# Fitting a minibinder to D-ribose pyranase

This site on D-ribose pyranase from Clostridiaceae mixes two kinds of chemistry. A loop rich in leucine, isoleucine and proline lies beside a helix bearing acidic and basic side chains, with polar asparagines nearby. A binder has to cover greasy surface without stranding polar groups away from water or a partner.

The target sequence: MKKIGILNNEISHVISKMGHTDSLAIGDCGLPIPEETKRIDLALIKNIPTFMDTLKSVMMELQVEEVQIANETQDLSSELFKEIKKQLGHAKITFISHEELKNNLKHCKAVIRTGEQTPYANIILKSGVVF

The starting design, a helical minibinder of 71 residues: HPLSPRTQAIIELYERLRERREQADGSEEGEREREQIERLIALVLIAAAYKDDQGPEPPRELLRELARANQ

Folding the sequences together gives this model.
């Protein structure tokens, strides 16, 4: 569910329509996005915007109760994972394979593409309730 | 392929905001500055969604906020 909103825009519009348990993904520049899934492409040039700046911005508006993160993110991009963990607060983390994460993208309300070059910089955010 | 002026302006503002964030100190004023910068970065990311010159125009409110941020 949406917290305090930023201006009316494509990302804020998706968030405002999300119900409890709906999901939104954020990914690196190379993440394949299913054709039928809404794509929000923010990439401008290499590493702009970063995955972390995008995650922080989305979490300003989206109350997140659970996330899915690839095992490969934890194992092979561990510095990024440490930064992700700092942002998540109390949200439950479910680890899945990168292949399973890609398969889950078709169920997301949208996938936000960033300029991030770090491999496995991907997360699926599941909407919670606003207290 | 050269970047459009809109895209180049967005990139430059994004980089300046990230630098300002790094420079903010640990005081209460520094923390407030970082919070404001995070909101401004979020606006810049919204602008990035409108990077396609053939797509929809950015909302006027967004353009005003970005102009203030660019001061």
């Amino acid at each position: 569910m949406k917290k305090i909103g930023i201006l009316n825009n494509e990302i804020s519009h998706v968030i405002s329509k999300m119900g409890h348990t709906d999901s939104l993904a954020i990914g690196d520049c190379g993440l394949p996005i299913p054709e039928e899934t809404k794509r929000i492409d923010l990439a401008l040039i290499k590493n702009i915007p970063t995955f972390m700046d995008t995650l922080k911005s989305v979490m300003m508006e989206l109350q997140v109760e659970e996330v899915q993160i690839a095992n490969e993110t934890q194992d092979l991009s561990s510095e990024l994972f440490k930064e992700i963990k700092k942002q998540l607060g109390h949200a439950k983390i479910t680890f899945i394979s990168h292949e399973e994460l890609k398969n889950n993208l078709k169920h997301c309300k949208a996938v936000i593409r960033t300029g991030e070059q770090t491999p496995y910089a991907n997360i699926i955010l599941k909407s919670g309730v606003v207290f | 392929h050269p970047l459009s002026p809109r895209t180049q302006a967005i990139i430059e503002l994004y980089e300046r905001l990230r630098e300002r964030r790094e420079q903010a100190d640990g005081s209460e004023e520094g923390e407030r500055e970082r919070e404001q910068i995070e909101r401004l970065i979020a606006l810049v990311l919204i602008a990035a969604a409108y990077k396609d010159d053939q797509g929809p125009e950015p909302p006027r409110e967004l353009l005003r906020e970005l102009a203030r941020a660019n001061q």

Every structure and outcome here is a computed view of the interface, and none is a laboratory measurement. Each mutant is built from, and compared with, the best design so far, called the parent sequence. All substitutions are in the binder.

## L to A at position 45, Y to R at position 50

Both sites lie in the binder's second helix, where L45 rests on target P49 and T54, and Y50 grazes target N9. The pair is predicted to hurt binding badly, and no reliable bound arrangement emerges. Alanine probably leaves a hollow where leucine sat, though the arginine may share the blame.

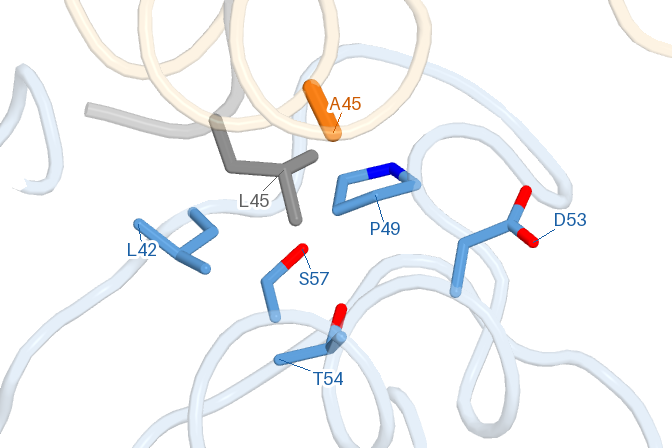
L to A at position 45 near target L42, P49, D53, T54 and S57, with the old side chain gray, the new one orange and target residues blue. Throughout, dashed lines are the polar contacts of just the one model drawn; a bond that most other predictions lack is treated as absent in the text.

## I to M at position 10, E to L at position 61

Binder I10, in the first helix, touches target L44, while binder E61, in the third, brushes target L7. These substitutions are predicted to be strongly detrimental. Methionine keeps the L44 contact and leucine finds no lasting partner. Binder Y50 settles against target N9, but binder K51 loses a hydrogen bond to the backbone of target A43. These small shifts do not readily explain so large a drop.

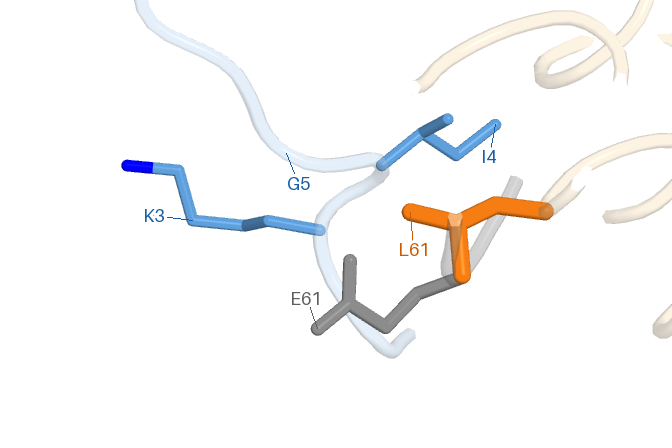
E to L at position 61 near target K3, I4 and G5, with the old binder overlaid on the new pose.

## L to Q at position 40, L to I at position 45

In the second helix, binder L40 has no stable contact with the target, and L45 sits on target P49 and T54. The mutant is predicted to bind more tightly than the parent sequence.

Isoleucine keeps both contacts and adds target D53 and S57, while glutamine stays unengaged. Binder A42 now reaches target M60, and binder Y50 lies against target N9 and hydrogen bonds to the backbone of target E10. Isoleucine branches closer to the backbone than leucine and may fit the target helix better, although neither substitution is tested alone. Both carry forward into the new parent sequence.

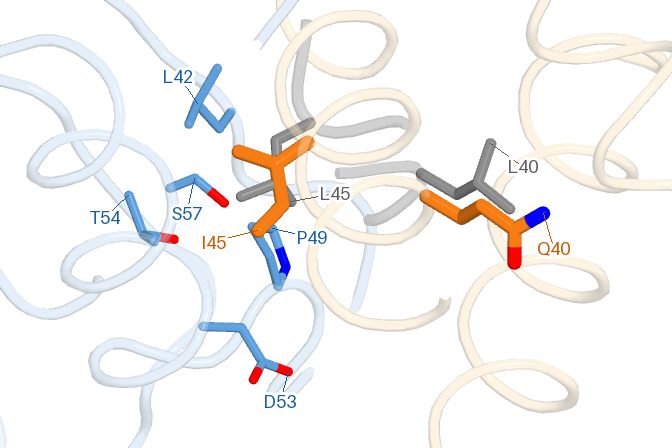
L to I at position 45 and L to Q at position 40, with target L42, P49, D53, T54 and S57.

## R to H at position 18, A to K at position 48

Binder R18, in the first helix, forms a salt bridge with target D53, and A48, in the second, nestles against target L42 and L44. In the prediction, this combination hurts binding severely, leaving no dependable pose. A long, charged lysine plausibly fits poorly against two leucines, and mostly neutral histidine is a weak replacement for arginine.

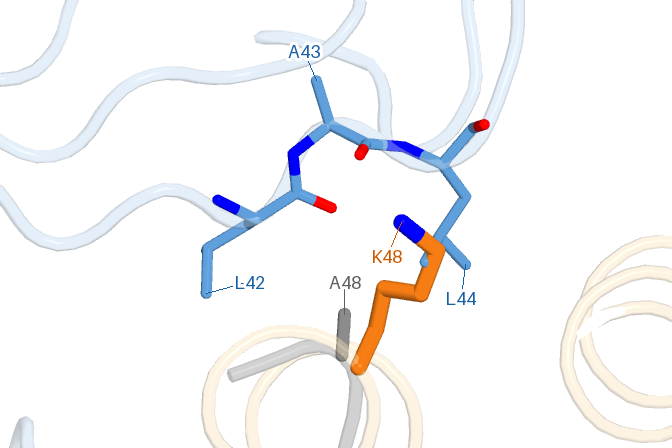
A to K at position 48 near target L42, A43 and L44, with the mutant overlaid on the earlier pose.

## R to H at position 18, P to Y at position 59

Here the replacement of binder R18, partner to target D53, comes with a change at loop residue P59, which skims target N8. The pair is predicted to be highly detrimental. Histidine makes a hydrogen bond to D53 in place of the salt bridge, and tyrosine leans on target L7. Binder I45 also slips off target T54. Weaker charge pairing is a likely cost, but removing proline could unsettle the loop too.

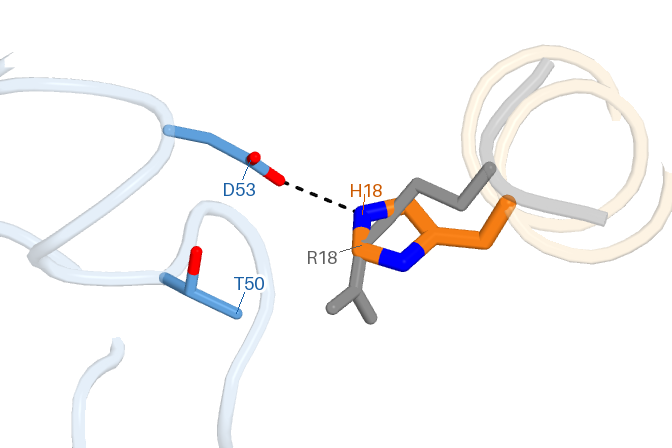
R to H at position 18, beside target T50 and D53.

## R to S at position 21, K to P at position 51

Binder R21, in the first helix, pairs with target D53 near the like charge of target K56. Binder K51, in the second, makes a salt bridge to target D41, hydrogen bonds to the target backbone at D41 and A43, and touches target L44. The modelled complex binds far less tightly than that of the parent sequence. Neither new residue holds a contact. Losing both salt bridges probably matters, and proline may also distort the helix.

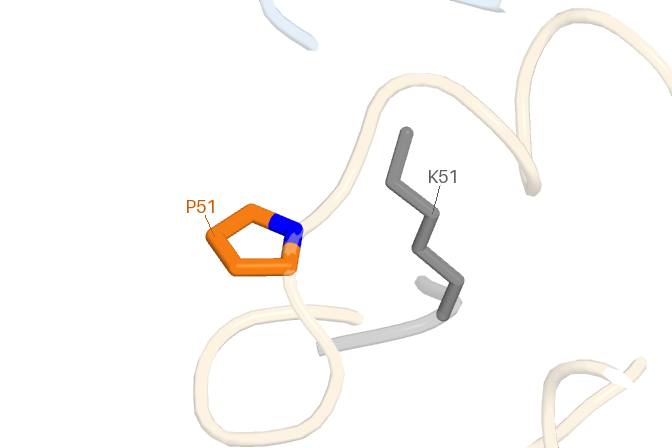
K to P at position 51, with the old binder overlaid on the new pose and no target residue near enough to draw.

## R to H at position 21, L to M at position 43

Binder R21 bridges to target D53, and L43, in the second helix, touches target I6. Replacing them is computed to hurt binding greatly. Neither histidine nor methionine engages the target steadily. The missing positive charge beside D53 is a reasonable suspect, though its effect is not isolated.

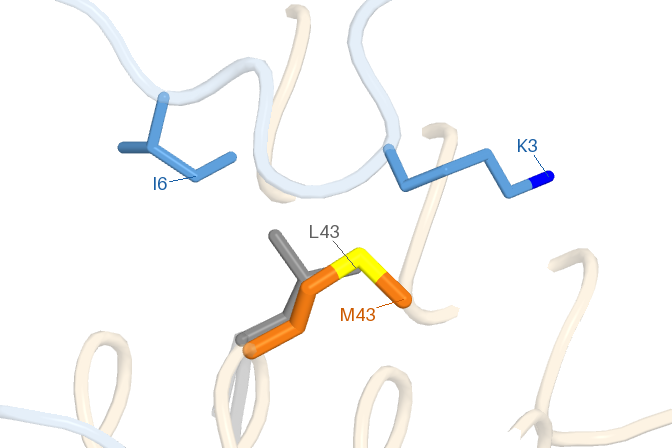
L to M at position 43, beside target K3 and I6.

## Y to F at position 14, A to P at position 42

Binder Y14, in the first helix, lies across target I48, P49 and D53 and hydrogen bonds to target T50 and D53. Binder A42, in the second, meets target S57 and M60. The substitutions are predicted to be very detrimental.

Phenylalanine covers target L44, I48 and P49 but lacks the hydroxyl for those hydrogen bonds, and binder R18 loses its salt bridge. Proline keeps alanine's contacts, yet may strain the helix. Either change could account for the loss.

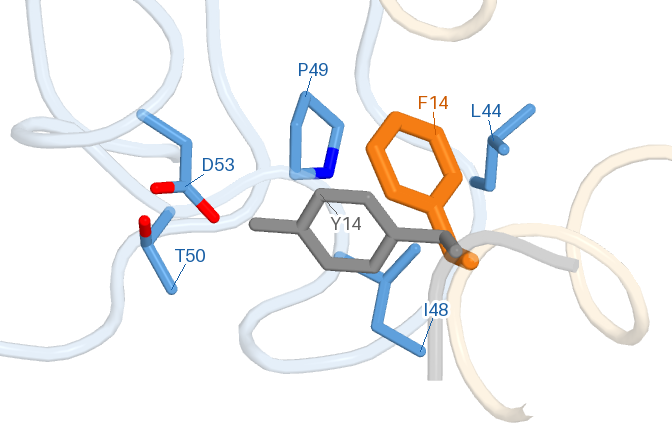
Y to F at position 14, with target L44, I48, P49, T50 and D53.

## I to W at position 11, E to Y at position 65

Binder I11, in the first helix, fits among target L44, I45 and I48. Binder E65, in the third, has no regular partner. Predicted binding is much weaker than for the parent sequence, and the binder cannot be placed with confidence. Tryptophan is probably too bulky for the space that isoleucine fills.

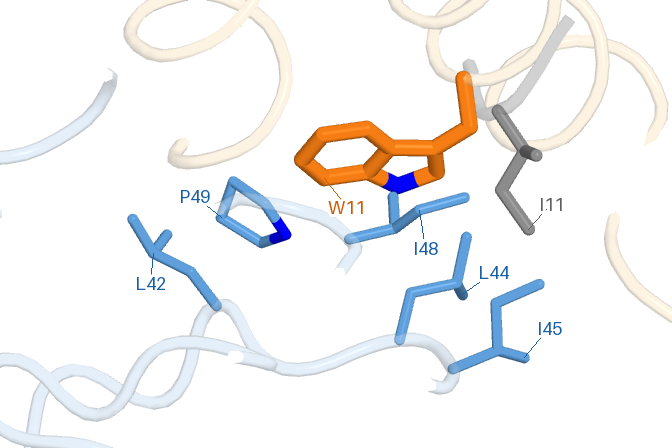
I to W at position 11, with target L42, L44, I45, I48 and P49.

## I to L at position 46, L to A at position 62

Binder I46, in the second helix, rests on target N9, while L62, in the third, makes no consistent contact. The pair is predicted to hurt binding substantially. Binder L46 touches target N9 and I11 and adds a backbone hydrogen bond to N9, while alanine stays unengaged. Elsewhere, packing against target I6, T54 and L42 is lost. The new leucine may shift its helix, or the smaller alanine may loosen the binder's own fold.

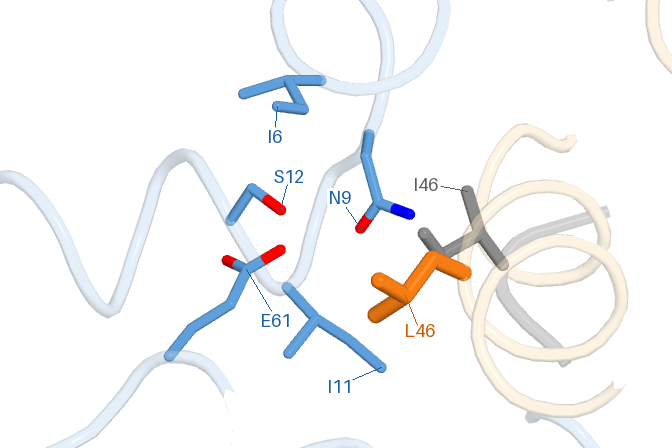
I to L at position 46, with target I6, N9, I11, S12 and E61.

## I to V at position 11, L to I at position 43

Binder I11 contacts target L44, I45 and I48, and binder L43 contacts target I6. These substitutions are predicted to be roughly neutral, so the parent sequence stays. Valine retains the same partners, while the new isoleucine only brushes target L7. Position 11 apparently accepts a slightly smaller branched side chain, and the I6 contact seems dispensable. That also points toward R21 as the costlier loss in the earlier mutant at positions 21 and 43.

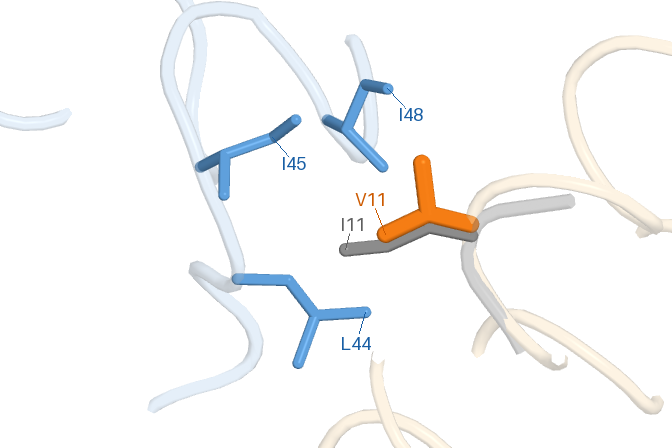
I to V at position 11, with target L44, I45 and I48.

## K to L at position 51, P to Q at position 59

Binder K51 makes polar links to target D41 and A43 and touches target L44, while binder P59 just reaches target N8. The mutant is expected to bind far less tightly than the parent sequence. Leucine keeps only the L44 contact, and binder T7 and I10 lose theirs with that residue. Glutamine hydrogen bonds to the N8 backbone. Leucine can presumably imitate lysine's hydrocarbon stem but cannot replace its charged tip.

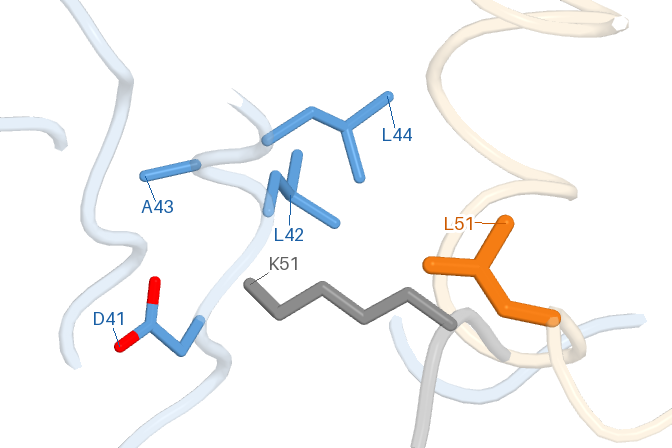
K to L at position 51, with target D41, L42, A43 and L44.

## Y to S at position 14, R to N at position 18

Binder Y14 and R18 both hold target D53, and the tyrosine also engages target I48, P49 and T50. Shortening both is predicted to hurt binding severely, with no trustworthy pose to inspect. Serine and asparagine are polar, but they probably cannot make up for the ring's surface and arginine's charge.

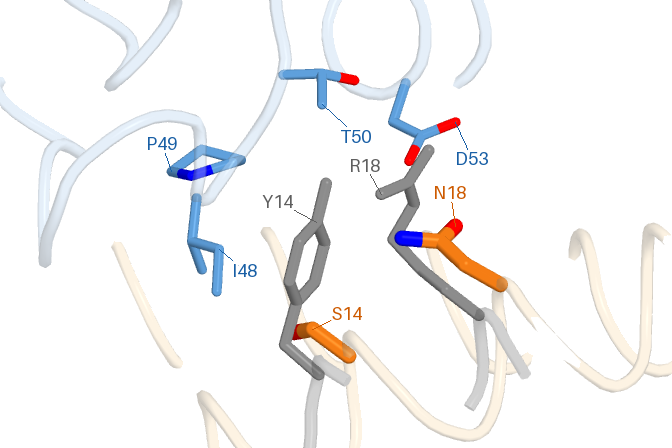
Y to S at position 14 and R to N at position 18, with target I48, P49, T50 and D53.

## I to L at position 10, I to Q at position 46

Binder I10 leans on target L44, and binder I46 on target N9. Together, the substitutions are predicted to be beneficial.

Leucine only grazes L44, whereas glutamine stays against N9 and hydrogen bonds to both N9 and E61 of the target. An amide likely suits this polar patch better than a hydrocarbon, though the leucine's share is unknown. The gain comes even as binder L43 leaves target I6 and binder K51 nears the like charge of target R113. Both substitutions join the parent sequence.

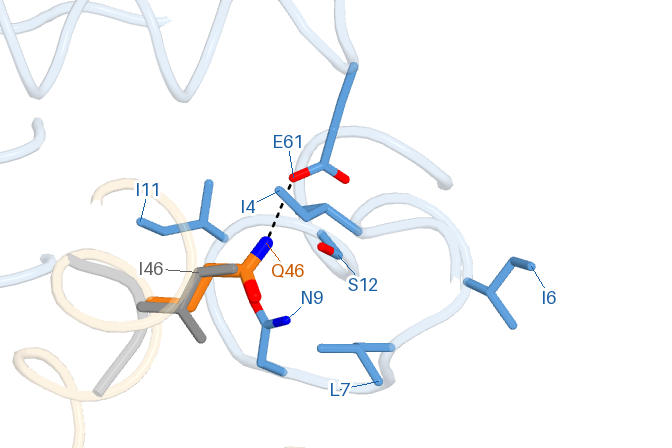
I to Q at position 46, with target I4, I6, L7, N9, I11, S12 and E61.

## E to M at position 15, I to K at position 45

Binder E15, in the first helix, touches target I48, and binder I45 sits among target P49, D53, T54 and S57. The modelled mutant binds much less tightly than the parent sequence. It docks differently, with methionine on target L42 and lysine on target L44 and I45. The cost of burying a charge at position 45 may drive the rearrangement.

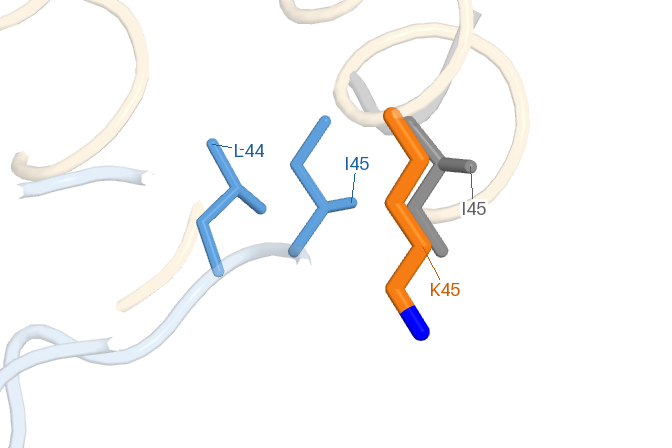
I to K at binder position 45 near target L44 and I45, with the old binder overlaid on the new pose.

## L to I at position 62, E to K at position 65

In the third helix, binder L62 and E65 make glancing contact with target L7 and K2, respectively. The pair is predicted to hurt binding. Isoleucine settles on target N9, lysine skims L7, and binder K51 stops packing against target D41 while moving away from target R113. The contacts offer no clear cause.

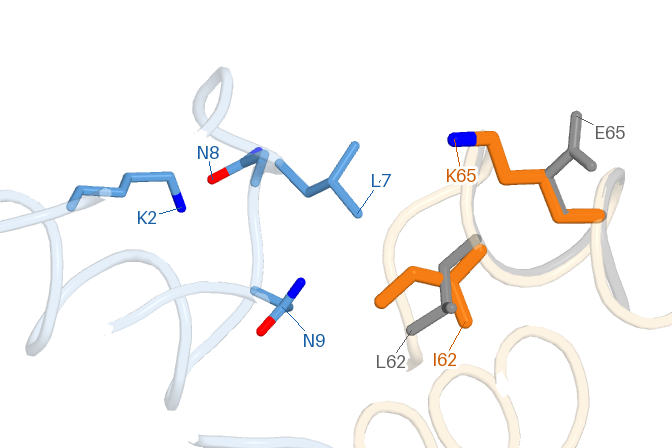
L to I at position 62 and E to K at position 65, with target K2, L7, N8 and N9.

## Y to F at position 14, R to E at position 18

Binder Y14 hydrogen bonds to target T50 and D53, and binder R18 pairs with that same aspartate. These substitutions are predicted to be strongly detrimental. Phenylalanine preserves the ring's packing without the hydrogen bonds, and glutamate puts a negative charge beside D53. Turning attraction into repulsion probably compounds the loss of the hydroxyl.

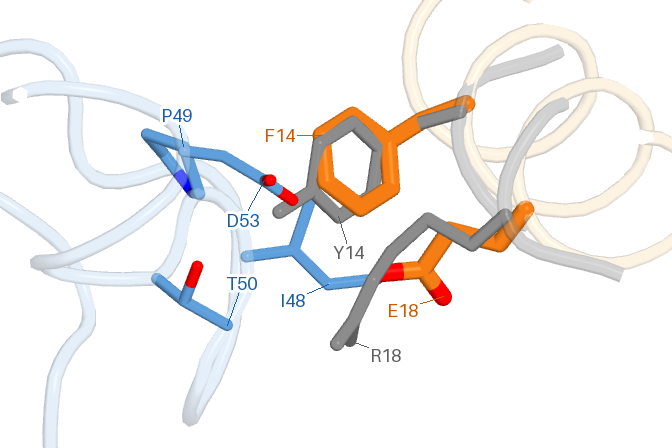
Y to F at position 14 and R to E at position 18, with target I48, P49, T50 and D53.

## Y to P at position 14, A to K at position 48

Binder Y14 engages target I48, P49, T50 and D53, while binder A48 tucks against target L42 and L44. The mutant is predicted to bind far less tightly than the parent sequence, and no convincing complex appears. Proline removes the aromatic ring and may kink the first helix, while lysine likely crowds the target's leucines.

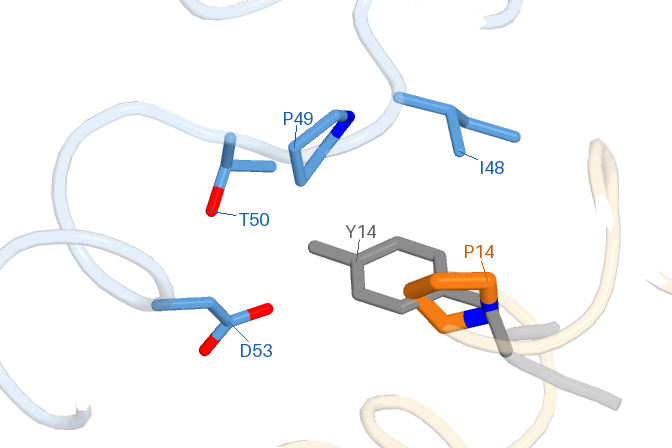
Y to P at position 14 near target I48, P49, T50 and D53, with the mutant overlaid on the earlier pose.

## What this target wants from a binder

The best design overall: HPLSPRTQALIELYERLRERREQADGSEEGEREREQIERQIALVIQAAAYKDDQGPEPPRELLRELARANQ

It carries I to L at position 10, L to Q at position 40, L to I at position 45 and I to Q at position 46. Its predicted binding is far better than that of the starting design, and its interface is modelled with confidence.

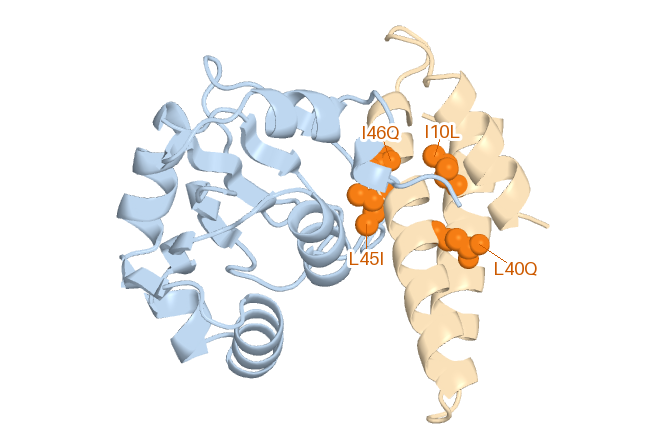
The final complex, with the target pale blue, the binder pale orange and side chains that differ from the start as orange spheres.

Because substitutions come in pairs, preferences at single positions are inferences. For packing, the predictions favor compact nonpolar side chains: isoleucine or valine at binder position 11 against target L44, I45 and I48, isoleucine at position 45 against target P49 and the adjoining helix, and alanine at position 48 against target L42 and L44.

Around that core, they favor matched polar groups. Tyrosine at position 14 supplies both a ring and hydrogen bonds to target T50 and D53. Arginines at 18 and 21 pair with target D53, lysine at 51 pairs with target D41, and glutamine at 46 links target N9 and E61.

The predictions disfavor mutants that put great bulk at position 11, alanine at 45, lysine at 45 or 48, or proline in the interface helices, as well as those that remove the hydroxyl at 14 or the positive charges facing the target's aspartates.